Student: A tryptophan, the only one in the target, sits in a helix at the site. The target is a metallopeptidase family protein from a Deltaproteobacteria bacterium, possibly a single domain, and the binder is a 79-residue minibinder.

Target: MKGFPSFDKFCDLADEIIRRIPEIYKQGISGIFVTPEEVQDEEIPEVYILGHYNHGGYLEPTIDIYYGSFRRVFRGSPLAEIREELWETITHEIRHHLEENAGLRNLELFDQELRDYFRLNK

Starting binder: RVVLPRHGQAVIEIDIEDPAQLAELKAFARRYIASNKELVEVLREYAEENAGDADDEELAEEFLEMFEQEGQDFLDALD

A model of the two together, with the target as the first chain:
């Protein structure tokens, strides 16, 4: 094993996960994209961003999943663990979409609160 | 070492030896669980009104059960 799935294999895993999410909860998302990028947090450099929910633009919201970040964080992990982490990342971004549609901001505020906690307690 | 659940962006591994910091993270977990219950109720109602058939409703319920479990798994990880 080379320590991490290829980009194509990773995309296949993501597609499998996305198909398991009920269509009614994906309505309004214009695309879920897996890209090769490795993306770091702007303020906490040891943190790699695994996914991002983009909203507020001209187009309907999109979700990005960062293959390079997954490879950096989970190199050497069993495939089953990588699949589980990918599931959790995709559903986390879906939750952002669902809360946005419901007029809730709980996850966004929790994400920010937790980032602030780690920044202040480093 | 504590591995925190997904936050939409990252997995963060930290060591929590300070009881006050642990208590703060448990408080975060409880608020997360409460907010998750609010979302699940909204989504369940939405599925009842918008799912095309009983199979679609069943898939929605299975998905919602995973959201509810995620909150409890976060709290359990802090114990």
């Amino acid at each position: 094993m080379k320590g991490f799935p290829s980009f194509d294999k990773f995309c296949d895993l993501a597609d499998e996960i996305i198909r398991r999410i009920p269509e009614i909860y994906k309505q309004g998302i214009s695309g879920i994209f897996v890209t090769p990028e490795e993306v770091q947090d702007e303020e906490i450099p040891e943190v790699y961003i695994l996914g991002h929910y983009n909203h507020g633009g001209y187009l309907e919201p999109t979700i990005d999943i960062y293959y390079g970040s997954f490879r950096r964080v989970f190199r050497g992990s069993p495939l089953a663990e990588i699949r589980e982490e990918l599931w959790e990342t995709i559903t986390h971004e879906i939750r952002h979409h669902l809360e946005e549609n419901a007029g809730l901001r709980n996850l966004e505020l929790f994400d920010q609160e937790l980032r602030d906690y780690f920044r202040l307690n480093k | 070492r504590v591995v925190l659940p997904r936050h939409g962006q990252a997995v963060i591994e930290i060591d929590i030896e300070d009881p006050a910091q642990l208590a703060e993270l448990k408080a975060f977990a409880r608020r997360y669980i409460a907010s998750n219950k609010e979302l699940v109720e909204v989504l369940r109602e939405y599925a009842e009104e918008n799912a095309g058939d009983a199979d679609d409703e069943e898939l929605a319920e299975e998905f919602l059960e995973m959201f509810e479990q995620e909150g409890q798994d976060f709290l359990d990880a802090l114990d």

What kind of evidence do we have?

Tutor: Every structure and outcome here comes from prediction, with no binding measured. The starting binder, our initial working design, has no reliable pose.

Student: Round one gives the binder histidine in place of Arg6, methionine in place of Arg31, phenylalanine in place of Glu38 and threonine in place of Phe63. What happens?

Tutor: It ranks lower and is dropped. Neither version docks convincingly, so contacts cannot say why.

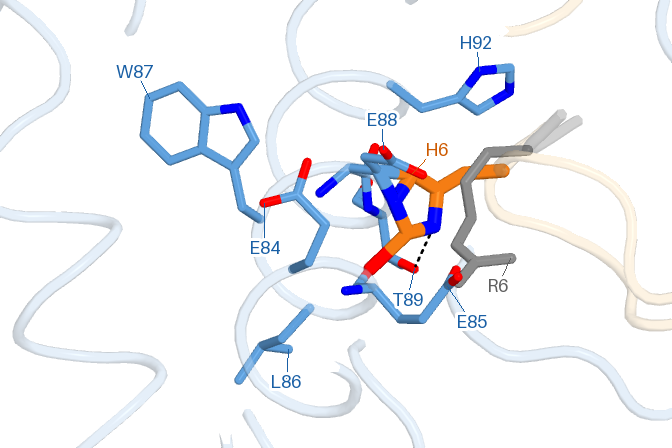
Histidine in place of Arg6 near target Trp87, Glu88 and His92, with the old side chain gray, the new one orange and target residues blue. Only one of the repeated predictions is pictured each time, with dashes for its possible hydrogen bonds; the discussion ignores those that don't recur across predictions.

Student: What about tryptophan in place of Tyr32, in the first helix?

Tutor: That is predicted to strengthen binding and becomes the working design. A pose emerges with Trp32 against target Leu107 and Phe110. The broader ring may help settle the binder on this hydrophobic patch.

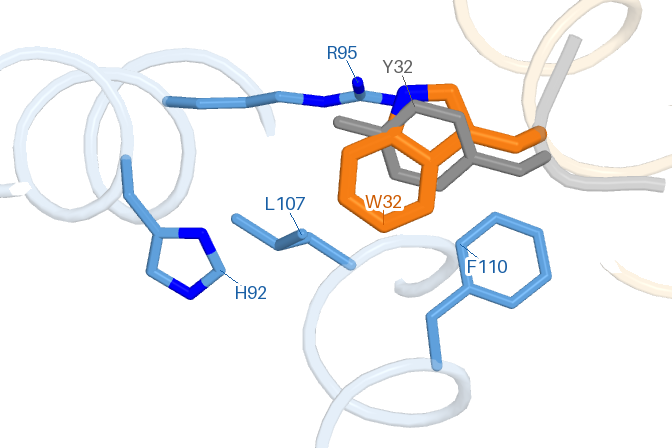
Tryptophan in place of Tyr32, with target Arg95, Leu107 and Phe110.

Student: Methionine in place of Arg1, with histidine in place of Val2?

Tutor: The ranking is about level, and neither is kept. Old and new residues alike sit at the start of the opening loop, without lasting target contact.

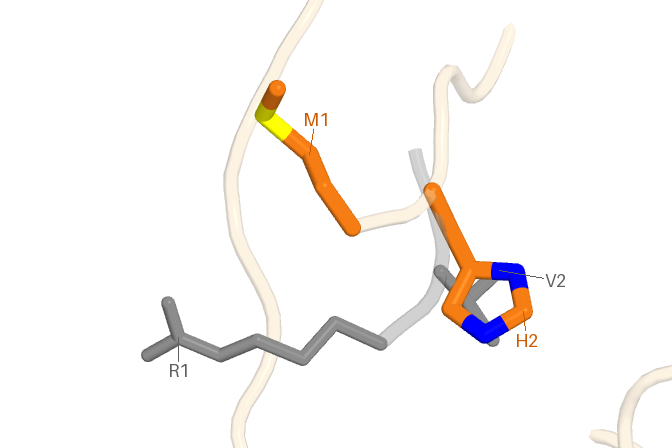
Methionine in place of Arg1 and histidine in place of Val2, with no target residue close enough to draw.

Student: Alanine in place of Val42?

Tutor: It is predicted to bind worse, so valine stays. Val42, in the first helix, only grazes target Ala102, yet with alanine the pose becomes uncertain. That faint contact hardly explains the loss.

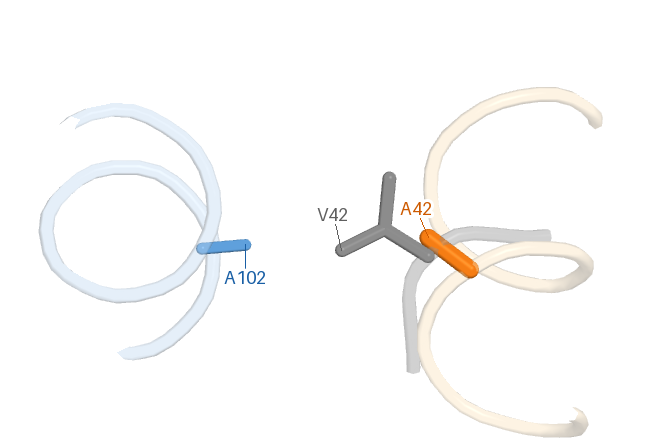
Alanine in place of Val42, beside target Ala102.

Student: Threonine in place of Asn36, in the same helix?

Tutor: This is superior by the score and is carried forward. Both residues hydrogen-bond to target Arg95, so the cause is unclear. Elsewhere, binder Phe63 gains packing on target Thr91, while contacts with target Tyr25, Tyr117 and Asn121 are lost.

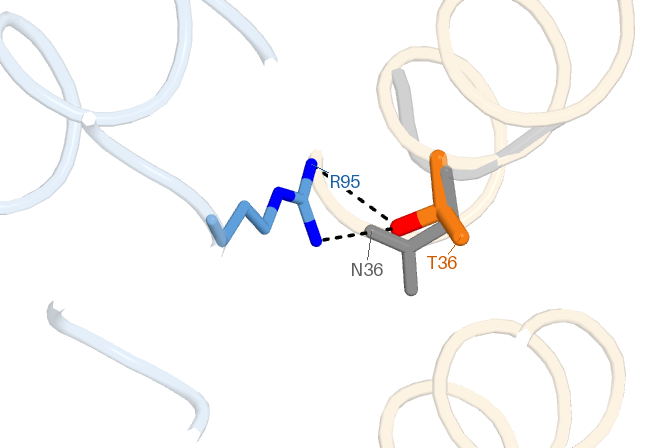
Threonine in place of Asn36, beside target Arg95.

Student: And next door, tyrosine in place of Ser35?

Tutor: That is predicted to weaken binding and is discarded. Serine hydrogen-bonds to target Arg95 and Asn106. Tyrosine keeps serine's packing on target Asn106 and Phe110 but loses those bonds, and the pose shifts. The ring is probably too bulky here.

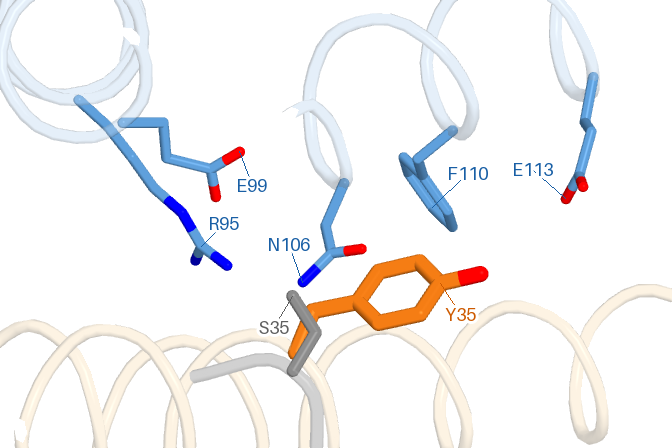
Tyrosine in place of Ser35, with target Arg95, Asn106 and Phe110.

Student: Methionine in place of Arg1, glutamine in place of Glu24 and tyrosine in place of Trp32?

Tutor: Together they rank higher, and all are kept. Tyr32 still lies against target Leu107 and Phe110 and adds a hydrogen bond to target Arg95. Met1 makes no lasting contact, and position 24 still just brushes target Tyr117. No substitution is isolated, but either ring apparently fits at 32 in this background.

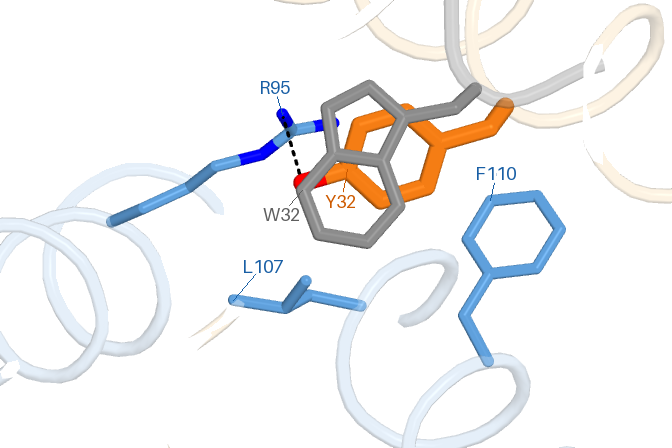
Tyrosine in place of Trp32, with target Arg95, Leu107 and Phe110.

Student: Histidine in place of Phe28, glutamate in place of Ala51 and methionine in place of Leu59?

Tutor: The set is inferior by the score and is dropped. Phe28, in the first helix, covers target Phe110, Glu113 and Leu114. Histidine hydrogen-bonds to that glutamate but loses the leucine. Glu51, in a loop, newly reaches target Ile24, and Met59 keeps leucine's contact with target Pro22. A polar ring may suit the greasy patch less well, though the blame cannot be separated.

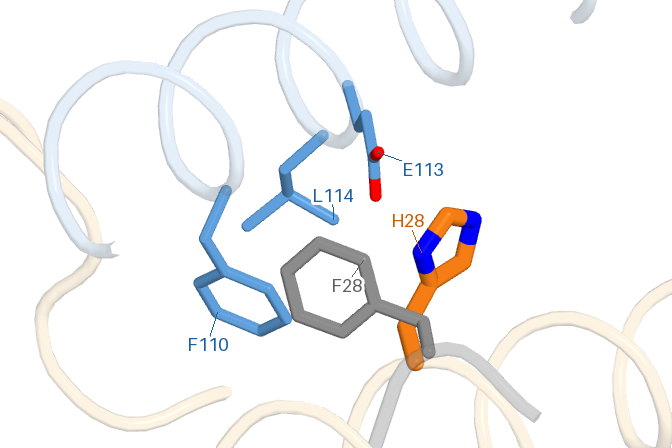
Histidine in place of Phe28, with target Phe110, Glu113 and Leu114.

Student: Glutamine in place of Arg6, tryptophan in place of Phe28, valine in place of Leu39 and glutamate in place of Leu43?

Tutor: This variant ranks lower, so the working design stands. Position 6 keeps its backbone hydrogen bond to target His92, but Trp28 loses target Glu113 and Val39 loses target Arg95. Glu43 retains leucine's contacts with target Tyr25 and Leu98, putting a charge against nonpolar surface, which is one plausible cost.

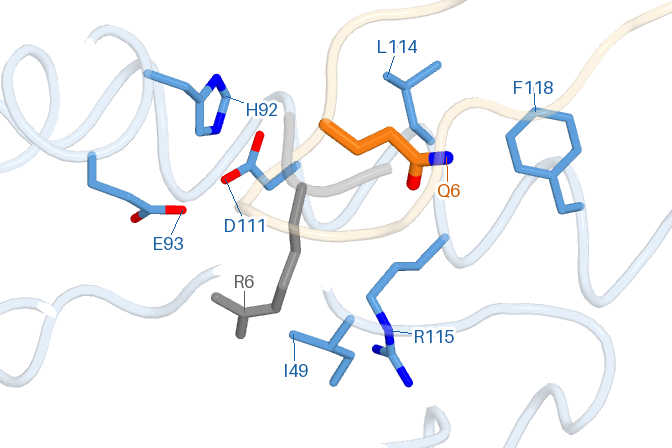
Glutamine in place of Arg6, with target Ile49, His92 and Glu93.

Student: Asparagine in place of both Arg6 and Gly8, isoleucine in place of Tyr32 and leucine in place of Ala60?

Tutor: It is predicted to bind far worse and is discarded. No dependable pose remains. Previously, the backbone at 6 and 8 hydrogen-bonded to target His92, Tyr32 engaged target Arg95, Leu107 and Phe110, and Ala60, in the second helix, rested on target Tyr25. Removing the ring or crowding that tyrosine could each matter.

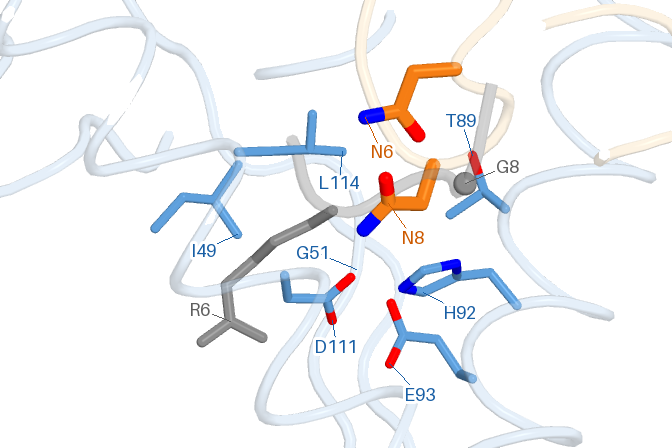
Asparagine in place of Arg6 and Gly8, with the variant laid onto the earlier pose near target Thr89, His92 and Glu93.

Student: Arginine in place of Leu4?

Tutor: The ranking is essentially unchanged, and it is not adopted. Leucine has no stable partner, whereas arginine lies against target Leu50 and Phe74 and forms salt bridges with target Glu85 and Glu88. Added contacts need not bring a predicted gain.

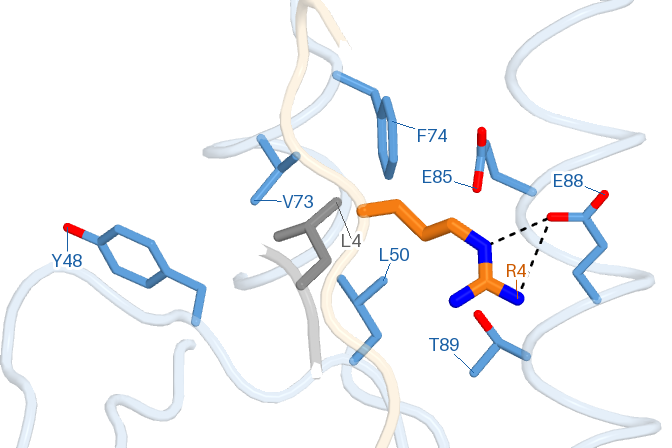
Arginine in place of Leu4, with target Leu50, Phe74, Glu85 and Glu88.

Student: Glycine in place of Ala47?

Tutor: That is predicted to weaken binding, so alanine stays. Both only skim target Ile24 and Tyr25. Glycine's flexibility may destabilize the binder's first helix.

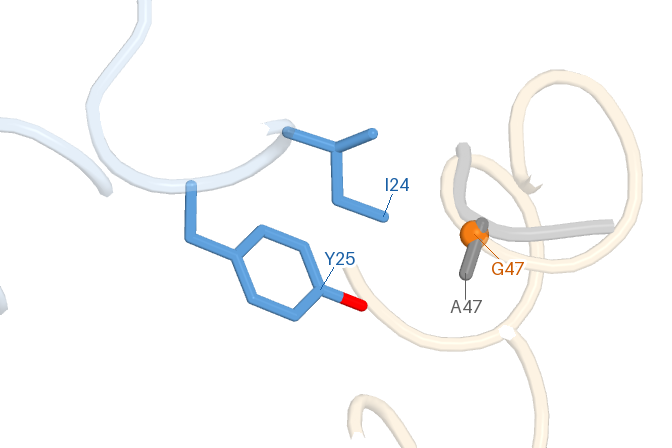
Glycine in place of Ala47, beside target Ile24 and Tyr25.

Student: Phenylalanine in place of Val3, arginine in place of Leu4, alanine in place of Arg6 and isoleucine in place of Phe28?

Tutor: The combination is predicted to bind better and becomes the working design, with a shifted pose. Where valine merely grazed target Val47, Phe3 nestles among target Val47, Ile49, Leu114, Arg115 and Phe118. Arg4 forms a salt bridge with target Glu85, and Ala6 gives up the bond to target His92. Their backbones hydrogen-bond to those of target Tyr48 and Glu46, respectively. Ile28 keeps target Phe110 and Glu113 but loses Leu114. Better anchoring of the loop may explain the gain, though Arg4 alone made no difference earlier.

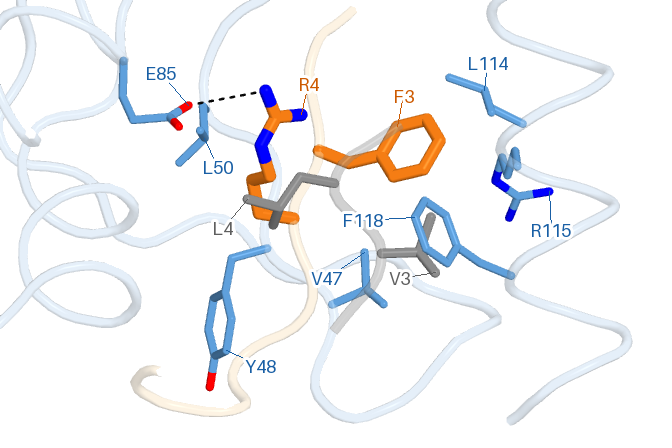
Phenylalanine in place of Val3 and arginine in place of Leu4, with target Val47, Tyr48, Glu85 and Phe118.

Student: Threonine in place of Leu39, with proline in place of Glu70?

Tutor: The pair ranks higher and is kept. Leucine lay against target Arg95, Leu98, Glu99 and Leu104. Threonine gives up both leucines but hydrogen-bonds to target Glu99 and Asn106, so its hydroxyl may suit this partly polar spot. Pro70, in the second helix, loses glutamate's hydrogen bond to target Trp87. Neither substitution can take sole credit.

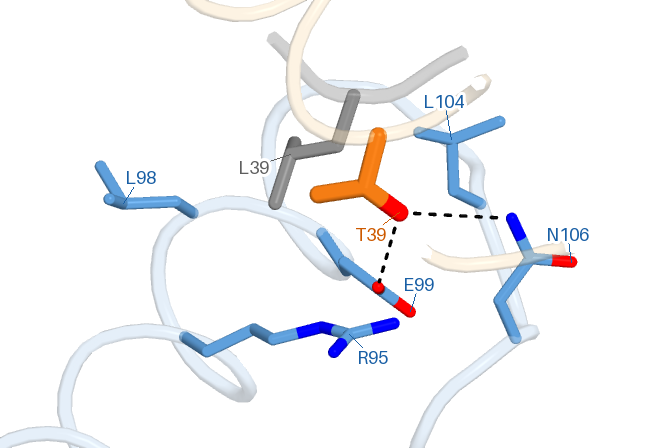
Threonine in place of Leu39, with target Arg95, Glu99 and Asn106.

Student: Leucine in place of Ala10, with proline in place of Val11?

Tutor: The ranking holds about even, and the working design stands. These loop positions have no persistent target contact before or after.

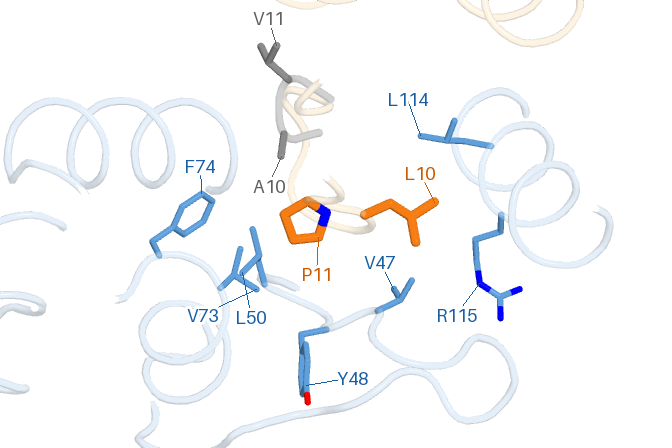
Leucine in place of Ala10 and proline in place of Val11, with the old binder laid onto the new pose near target Val47, Tyr48 and Leu50.

Student: Tyrosine in place of His7, glutamine in place of Ala47 and asparagine in place of Asp73?

Tutor: This is inferior by the score and is dropped. Position 7 stays unengaged, Asn73 removes a like charge near target Glu88, and Gln47 hydrogen-bonds to target Tyr25. However, binder Tyr46 loses its hold on target Ile24 and Tyr25, which may outweigh those gains.

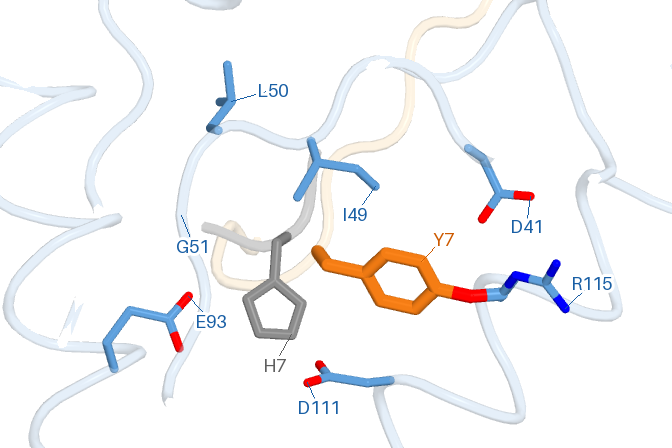
Tyrosine in place of His7, with target Asp41, Ile49 and Glu93.

Student: Which design is best overall?

Tutor: The one from round fourteen, which ranks far higher than the start and has a confident predicted interface.

Final binder: MVFRPAHGQAVIEIDIEDPAQLAQLKAIARRYIASTKETVEVLREYAEENAGDADDEELAEEFLEMFEQPGQDFLDALD

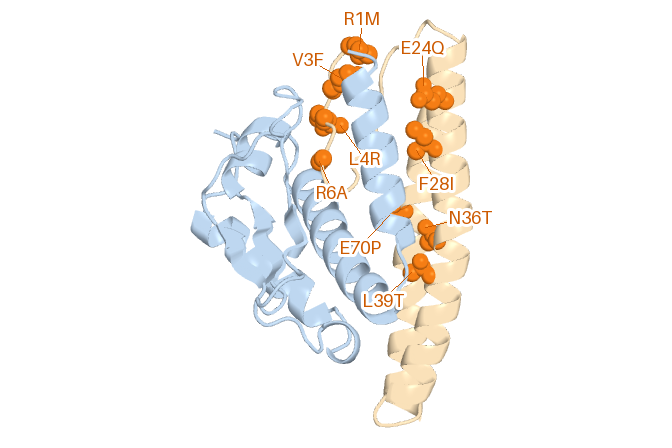
The final complex, with the target pale blue, the binder pale orange and side chains that differ from the start as orange spheres.

Student: So what does this target want?

Tutor: The predictions favor hydrophobic packing around a polar center. In the first helix, nonpolar Ile28 and aromatic Tyr32 cover target Phe110, with Arg31 pairing with target Glu113. Small hydroxyl residues at 35, 36 and 39 face target Arg95, Glu99 and Asn106. Val42, Leu43 and Tyr46 meet target Leu104, Leu98 and Tyr25, respectively.

In the second helix, small Ala60 fits against target Tyr25, while hydrophobic Phe63, Met66 and Phe67 spread over target Trp87, Thr91 and Leu98. In the loop, aromatic Phe3 rests on target Phe118.

The predictions argue against a bulky ring at 35, alanine at 42 and glycine at 47. Less certainly, because they come in combinations, they disfavor histidine at 28, losing the ring at 32, a charge at 43, glutamine at 47 and a larger residue at 60.